Tuning an antibody Fv against a lettuce COI1 F-box protein

The target is a COI1 F-box domain-containing protein from Lactuca sativa, or possibly one domain of it. All structures and binding outcomes here are computed predictions, not measurements.

Target sequence: MNGRSLETLDIQFCRLSDDMVLKHLKPLLNLRVLDISYCRKFTAKSLVAFGNQCTSLIHLKRNNYPTKEFPAMDDSEAKAIADTMPKLQHLKLWFGRFGDSGLCEILSKCKYLKHLDIRACWNVKLEGNLKKMCQKLVCFRIHDCKFIESDLYDMIFPNGLGYKDPFTQLEARSNQF

Starting heavy-chain and light-chain sequences: VH: QVQLVQSGAEVKKPGSSVKVSCKASGGTLSNLVISWVRQAPGQGLEWMGWILSLFELTNYAQKFQGRVIITADESSNTAYMELNSLKSEDTAVYYCAKIMSSVRGGYIYLYGSVLDIWGQGTMVTVSS VL: DIVLTQTPLSLPVSLGDQASISCRSSQSVVYSDGNTYLHWYLQKPGQSPKLLIYKVSERASGVPDRFSGSGSGTDFTLKISRVEAEDLGVYFCSQKGRGMRTTFGAGTKLELK

The predicted pose of the binder on its target:
């Protein structure tokens, strides 16, 4: 029997906590594409876990929820990505909470990065050498103006939150291999 | 001030498609939410959908889901509405309009589906 | 979906009359932010619609003060204190739905007797 290793995992909007990820995540050595966008209970701990278990990642999508107020700066997820996912070529981080320091870590440690999308990362100012570093990318997207995030929430989630059970998706793909 | 200028009238056969353009001036398209509204002859206004191109987001009215595609080209500052599988009932004037917004302290505030600036309209006639 | 019902569908007037147009929603249009997203447009013959009133009672820029909007809950009214020839046309109410969707009333034609 010839099974196939999982190469793509989409678990957007899951309700799992960091603790559940740490307990149940098995090595996914052939995983190349991961989408963990809008997983409200994930923190940098989950990103570290995915980075350590999914050593072949080349595409990450980790869009955060929009909030009602200007988000406080938090570089912890950017640091987790930079420390554990050095092979990334494509990175999408809408509503990321990191600032220039976190971005600098990603750009310095993710040396194969070609496509970076940081729209709505309102804490990024692109000061110093960061603008030059981003200009070297094949594709770099950032916002021109800032939208109030509470206005955006209804547009992004018109029917409220959709929930996916990540273990159902993983189980279904494992059965295919 | 933002202005919206639409492409010219079109005559189409049933079963074909139409793609109407809406060029923005006086503002950057990625900072706007563009809605599409149609009006059949002698009839009322019918909302079709909107696009927020900055976040690549669209929303379509249920009636048009599967037949309408709303897109944007940021390099030409132009939004598009494509309506497929045309029927004679699709004969209408098609409008683009922007959602009302203001800028304060570097932030864009949207005003809940208020359409403050409208294009001139594009007549699409579907006949055999 | 929220349905907006306008009455009357046709309103014959003489110039100088007061006019009153009703819009009723099938559900409350008051949102969790406390705002009521009920708006009014005028479409003059041969023209695109133009914004008159937004959020029940706020006049758009350049709209004369003879236009006023009022209402709460599900019942809303547009009033014209003295109708002028330039006020003739079709009046539409609209509201915000979930996901910034838009619903229109069927329209009220303001026309001369």
């Amino acid at each position: 029997m010839n099974g196939r290793s999982l190469e793509t995992l989409d678990i957007q909007f899951c309700r799992l906590s960091d603790d559940m990820v740490l307990k149940h995540l098995k090595p996914l050595l052939n995983l190349r594409v991961l989408d963990i966008s809008y997983c409200r209970k994930f923190t940098a701990k989950s990103l570290v876990a995915f980075g350590n278990q999914c050593t072949s990642l080349i595409h990450l999508k980790r869009n955060n929820y929009p909030t009602k107020e200007f988000p406080a700066m938090d570089d912890s997820e950017a640091k987790a990505i930079a420390d554990t996912m050095p092979k990334l070529q494509h990175l999408k981080l809408w509503f990321g909470r990191f600032g220039d320091s976190g971005l600098c870590e990603i750009l310095s440690k993710c040396k194969y990065l070609k496509h970076l999308d940081i729209r709505a990362c309102w804490n990024v100012k692109l000061e110093g050498n960061l603008k030059k570093m981003c200009q070297k990318l094949v594709c770099f997207r950032i916002h021109d103006c800032k939208f109030i995030e509470s206005d955006l929430y209804d547009m992004i989630f018109p029917n409220g939150l959709g929930y996916k059970d990540p273990f159902t998706q993983l189980e279904a793909r494992s059965n295919q291999f | 001030q933002v202005q919206l200028v639409q492409s010219g009238a079109e005559v189409k056969k049933p079963g074909s498609s139409v793609k109407v353009s809406c060029k923005a001036s006086g503002g950057t398209l990625s900072n706007l939410v563009i809605s599409w509204v149609r009006q059949a002859p002698g009839q009322g206004l019918e909302w079709m959908g909107w696009i927020l191109s900055l976040f690549e987001l669209t929303n379509y009215a249920q009636k048009f889901q599967g037949r309408v595609i709303i897109t944007a080209d940021e390099s030409s500052n132009t939004a598009y509405m494509e309506l497929n599988s045309l029927k004679s009932e699709d004969t209408a004037v098609y409008y683009c309009a922007k959602i009302m917004s203001s800028v304060r302290g570097g932030y864009i505030y949207l005003y809940g589906s208020v359409l403050d600036i409208w294009g001139q309209g594009t007549m699409v006639t579907v006949s055999s | 979906d929220i349905v907006l019902t306008q009455t009357p569908l046709s309103l014959p007037v003489s110039l100088g009359d007061q006019a009153s147009i009703s819009c009723r929603s099938s559900q409350s249009v008051v949102y969790s932010d406390g705002n009521t997203y009920l708006h009014w447009y005028l479409q003059k013959p041969g023209q695109s619609p133009k914004l008159l009133i937004y959020k029940v009672s706020e006049r758009a820029s350049g709209v004369p003060d003879r236009f006023s909007g009022s209402g709460s809950g599900t019942d809303f009214t547009l009033k014209i204190s003295r109708v002028e020839a330039e006020d003739l046309g079709v009046y539409f109410c609209s509201q915000k739905g979930r996901g910034m969707r838009t619903t229109f009333g069927a329209g009220t034609k303001l026309e001369l007797k």

Residues are numbered sequentially along each chain, not by an antibody scheme. In the starting design, CDR-H3 lies along target K146 to I148, held by backbone hydrogen bonds from heavy-chain I108. Heavy-chain V33, W50 and L52 and light-chain M100 gather around target M155. Heavy-chain F55 rests against a largely hydrophobic patch that includes target W94 and L152, while light-chain K96 forms a salt bridge with target D154.

1. Introduced together, heavy-chain S53F and light-chain M100F produce a predicted gain in binding. F100 loses methionine's backbone hydrogen bond to target D154, but its broad ring lies against target D151, D154 and M155. Position 53 goes from grazing target R119 to making no lasting contact, and heavy-chain E56 switches its salt bridge from target R119 to R141. The ring at 100 is a plausible cause, though neither mutation is tested alone. Both are carried forward.

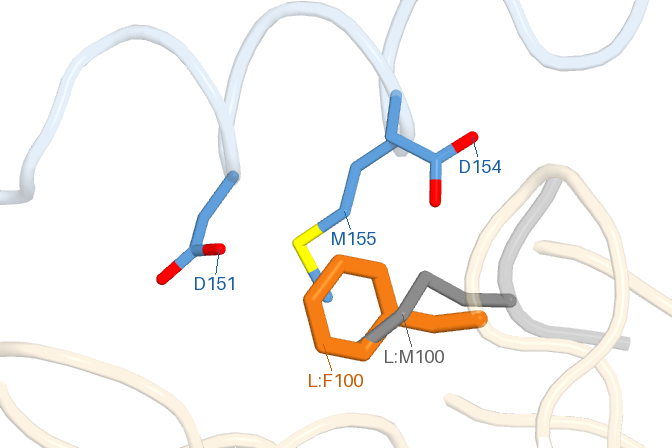
Light-chain M100F beside target D151, D154 and M155, with the old side chain in gray, the new one in orange and target residues in blue. The close-ups each come from a single predicted structure, whose polar contacts are dashed; the text goes by what most predictions agree on, which may be fewer bonds.

2. With light-chain F100S in place, the binder is predicted to hold the target more loosely. Serine hydrogen-bonds to target D154 and still touches M155, but no longer covers D151. Covering this helical surface appears to matter more than adding polar bonds, so F100 stays.

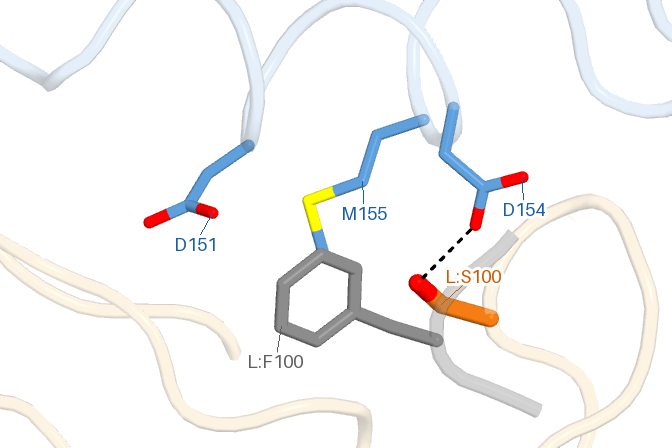
Light-chain F100S beside target D151, D154 and M155.

3. If heavy-chain V33Y goes ahead, the best design so far is expected to remain much the better binder. Valine sits against target M155, whereas the tyrosine variant has no reliable placement on the target. The large ring probably does not fit among the side chains already surrounding that methionine.

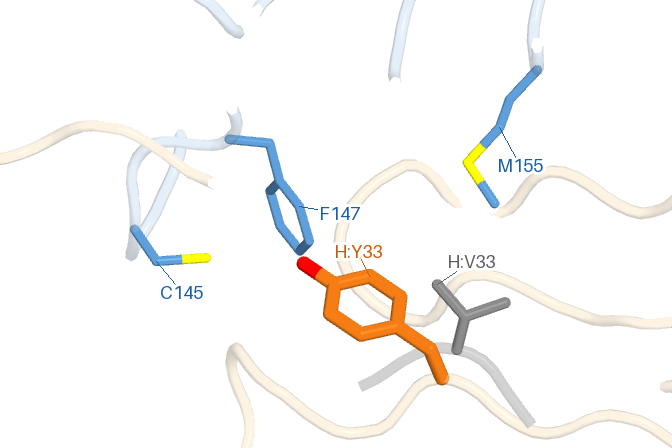
Heavy-chain V33Y laid onto the earlier design's pose, near target C145, F147 and M155.

4. Heavy-chain Y109M produces a gain in predicted binding. Both side chains lie against target I148, and neighboring heavy-chain Y107 now touches that residue too. Flexible, nonpolar methionine may fit the branched isoleucine better and let the loop settle. M109 joins the best design so far.

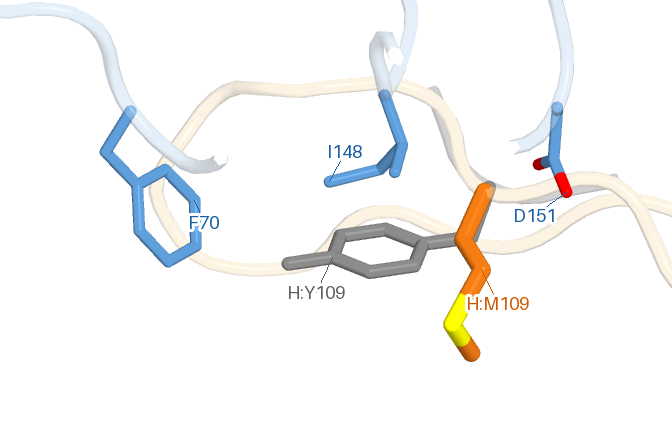
Heavy-chain Y109M near target F70, I148 and D151.

5. Once heavy-chain N31Q, V33L and L110F are adopted, modelled binding is much weaker. Q31 and L33 keep their predecessors' contacts with target C145 and M155. F110 retains the backbone hydrogen bond to target D151 and the contact with M155, but leans on F147 instead of D151. Heavy-chain L54, F55 and L57 lose contacts with the target helix, suggesting that the added bulk pushes CDR-H2 away. No single mutation can be blamed.

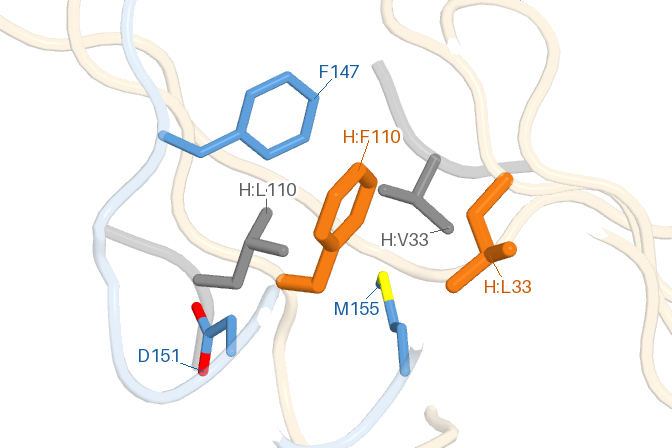
Heavy-chain L110F and V33L near target F147, D151 and M155.

6. Should heavy-chain V33L, L52P and I108S go ahead, the best design so far is predicted to outperform the variant by far. No dependable pose emerges. Among the original heavy-chain residues, V33 touches target M155, L52 touches F147 and M155, and I108 touches C145 and F147. Serine removes hydrophobic surface and proline may distort CDR-H2, but their effects cannot be separated from that of V33L.

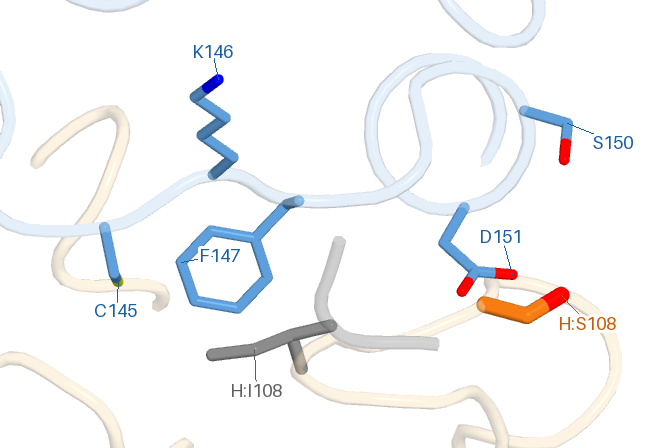
Heavy-chain I108S laid onto the earlier design's pose, near target C145, K146, F147 and D151.

7. Heavy-chain S30R with V103T produces a predicted loss in binding. Arginine replaces serine's hydrogen bond to target D144 with a salt bridge, which looks chemically favorable, and position 103 makes no lasting target contact either way. These contacts do not explain the loss, and the pair is set aside.

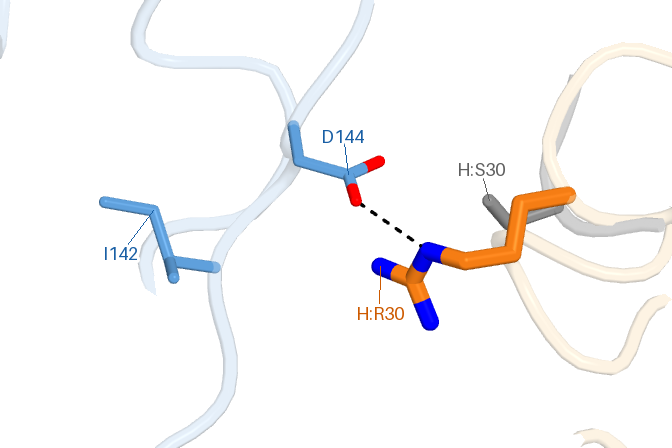
Heavy-chain S30R beside target I142 and D144.

8. With heavy-chain Y107L adopted, the binder is expected to grip the target far more loosely. Tyrosine spans target F70, P71, W122, K146, F147 and I148, while leucine reaches only K146 and I148. A large, flat ring seems necessary to bridge these aromatic-rich loops.

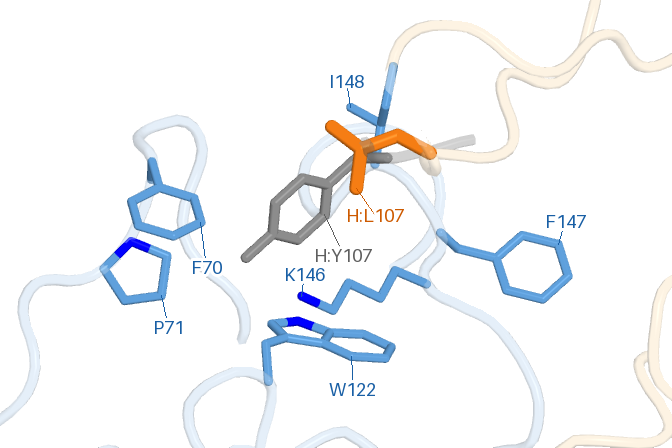
Heavy-chain Y107L among target F70, P71, W122, K146, F147 and I148.

9. If heavy-chain L110P goes ahead, the best design so far remains much the stronger predicted binder. Leucine rests on target D151 and M155 and hydrogen-bonds to D151 through its backbone. The proline variant cannot be placed with confidence. Proline has no backbone NH to donate and restricts the loop's shape, either of which could be responsible.

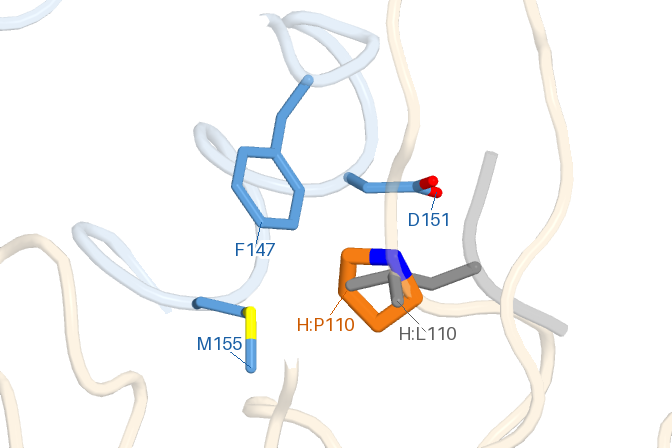
Heavy-chain L110P laid onto the earlier design's pose, near target F147, D151 and M155.

10. Introduced into the best design so far, heavy-chain M109E produces a loss in computed binding. Glutamate still touches target I148, but presumably suits it poorly, bringing negative charge to a hydrophobic contact near acidic target D151. Heavy-chain S30 also loses its hydrogen bond to target D144. M109 stays.

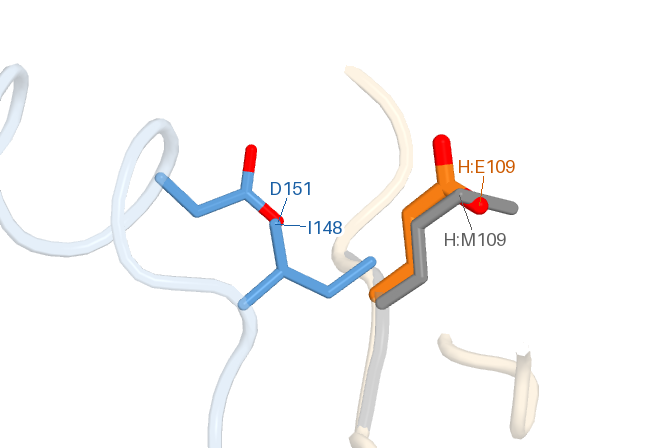
Heavy-chain M109E near target I148 and D151.

11. Once heavy-chain G105Y and Y107D and light-chain Y31T are adopted, predicted binding is far looser. The variant finds no trustworthy pose. Heavy-chain G105 only brushes target F70, and a ring there evidently cannot offset the other changes. Aspartate puts a charge where heavy-chain Y107 meets aromatic residues, and threonine may be too short to keep the hydrogen bond from light-chain Y31 to target D154. Any of these mutations could contribute.

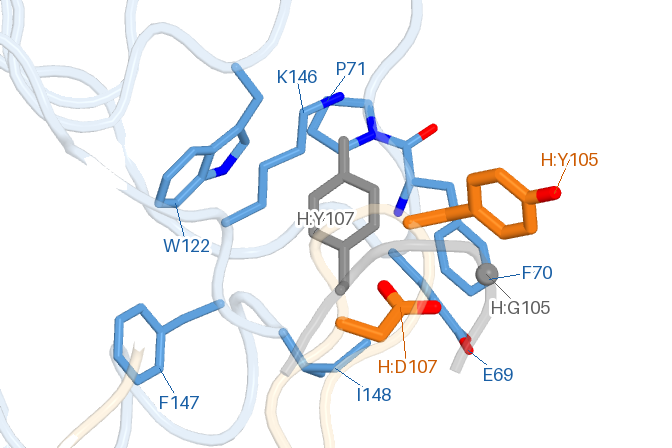
Heavy-chain Y107D and G105Y laid onto the earlier design's pose, near target F70, P71, W122 and F147.

12. Set against heavy-chain L52V and Y107F with light-chain R98M, the best design so far is expected to bind much better. Again the variant's placement is uncertain. The mutations shorten the side chain touching target F147 and M155, remove the tyrosine hydroxyl and replace the arginine lying against target P158. Each looks modest, and this combination cannot show whether phenylalanine alone would serve at heavy-chain 107.

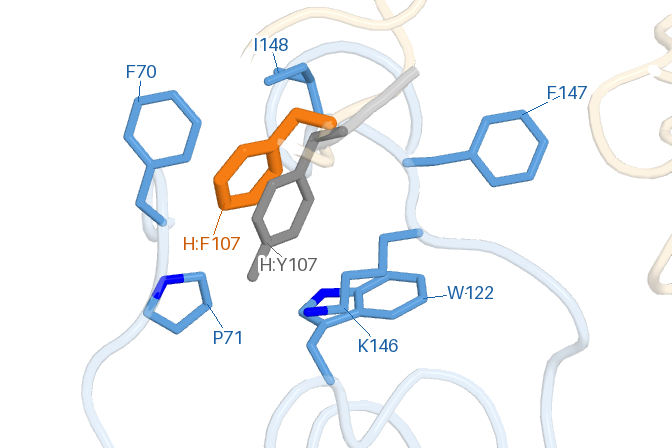
Heavy-chain Y107F laid onto the earlier design's pose, among target F70, P71, W122, K146, F147 and I148.

13. Heavy-chain L110G with light-chain F100A produces a large predicted loss in binding. Both original side chains cover target D151 and M155, and without them the pose shifts. G110 forms a backbone hydrogen bond with target I148, A100 bonds to target D151 while still touching M155, and light-chain K96 gains a salt bridge to D151. Heavy-chain L52 and L54 lose contact with target F147. The new polar bonds apparently cannot replace the lost packing.

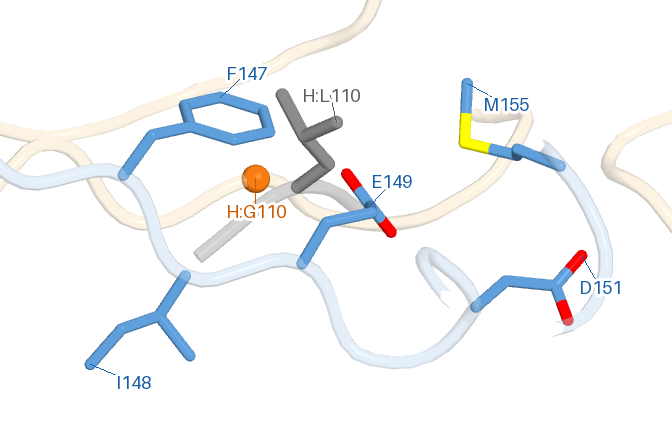
Heavy-chain L110G near target F147, I148, D151 and M155.

14. Once heavy-chain S30R, F53S and L54V are adopted, the binder is predicted to hold the target more tightly. R30 forms a salt bridge with target D144 and hydrogen-bonds to the backbone of target I142, while heavy-chain N31 gains a bond to D144. Position 53 still makes no lasting contact. V54 keeps the backbone bond to target R119 and the contact with H143, but gives up F147 and L152, which heavy-chain F55 now reaches. The smaller valine may make room for that ring. Since S30R also appears in the weaker variant 7, the credit belongs to the combination, which is carried forward.

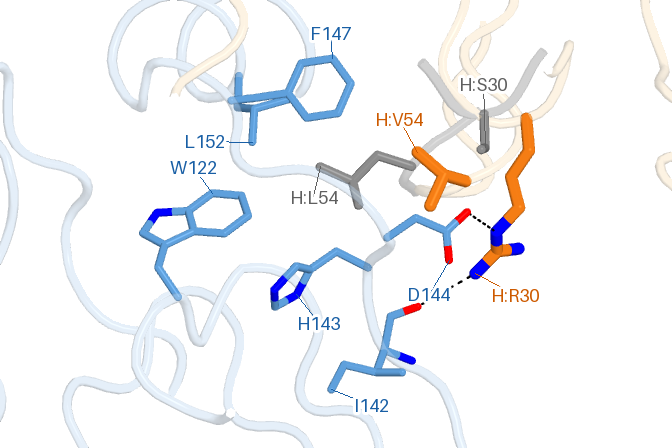
Heavy-chain L54V and S30R near target I142, H143, D144, F147 and L152.

15. If heavy-chain R30S and V54L and light-chain Y31H go ahead, the best design so far is predicted to be the far better binder. S30 only skims target D144 and F147, and heavy-chain N31 loses its bond to D144. L54 adds packing against target R119 and F147, but light-chain H31 loses tyrosine's hydrogen bond to target D154. Weakened polar anchoring at both acidic residues may explain the drop, though the mutations are not isolated.

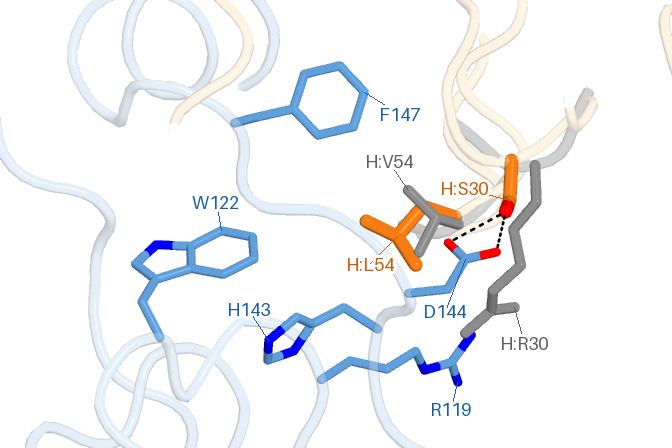
Heavy-chain V54L and R30S near target R119, H143, D144 and F147, with the earlier binder laid onto the new pose.

Variant 14 is the best overall, with a confidently modelled interface and much stronger predicted binding than the start. It carries heavy-chain S30R, L54V and Y109M and light-chain M100F, with heavy-chain position 53 back to serine.

Final sequences: VH: QVQLVQSGAEVKKPGSSVKVSCKASGGTLRNLVISWVRQAPGQGLEWMGWILSVFELTNYAQKFQGRVIITADESSNTAYMELNSLKSEDTAVYYCAKIMSSVRGGYIMLYGSVLDIWGQGTMVTVSS VL: DIVLTQTPLSLPVSLGDQASISCRSSQSVVYSDGNTYLHWYLQKPGQSPKLLIYKVSERASGVPDRFSGSGSGTDFTLKISRVEAEDLGVYFCSQKGRGFRTTFGAGTKLELK

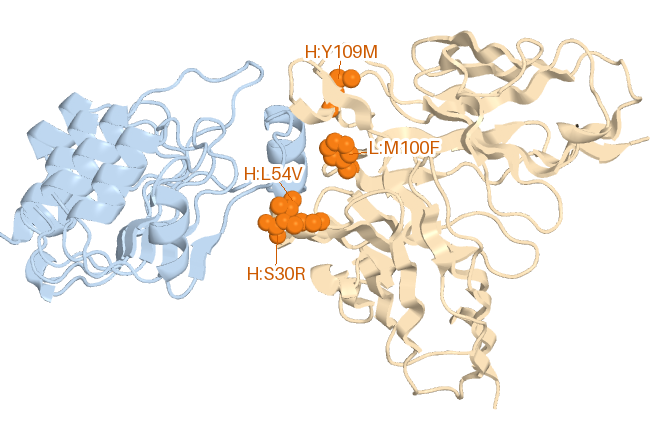
The final complex, with the target in pale blue, the binder in pale orange and side chains that differ from the start as orange spheres.

The predictions favor a closely fitted hydrophobic center. Heavy-chain 107 suits a large aromatic bridging target F70, W122 and F147, and heavy-chain 109 suits flexible, nonpolar methionine against target I148. Heavy-chain I108 and L110 supply both packing and backbone hydrogen bonds. Around target M155, the preferred arrangement is compact valine at heavy-chain 33, leucine at heavy-chain 110 and phenylalanine at light-chain 100. Heavy-chain L52 and F55 cover target F147, though neither is tested alone.

At the edges, the favored design meets acidic residues with positive charges and hydrogen-bond donors: heavy-chain R30 and N31 at target D144, and light-chain Y31 and K96 at target D154. Evidence for these comes only from contacts and combined mutations. The predictions argue against a bulky ring at heavy-chain 33, a smaller nonaromatic residue at 107, an acid at 109 and proline at 110, and against trading broad packing on the target helix for small side chains and extra polar bonds.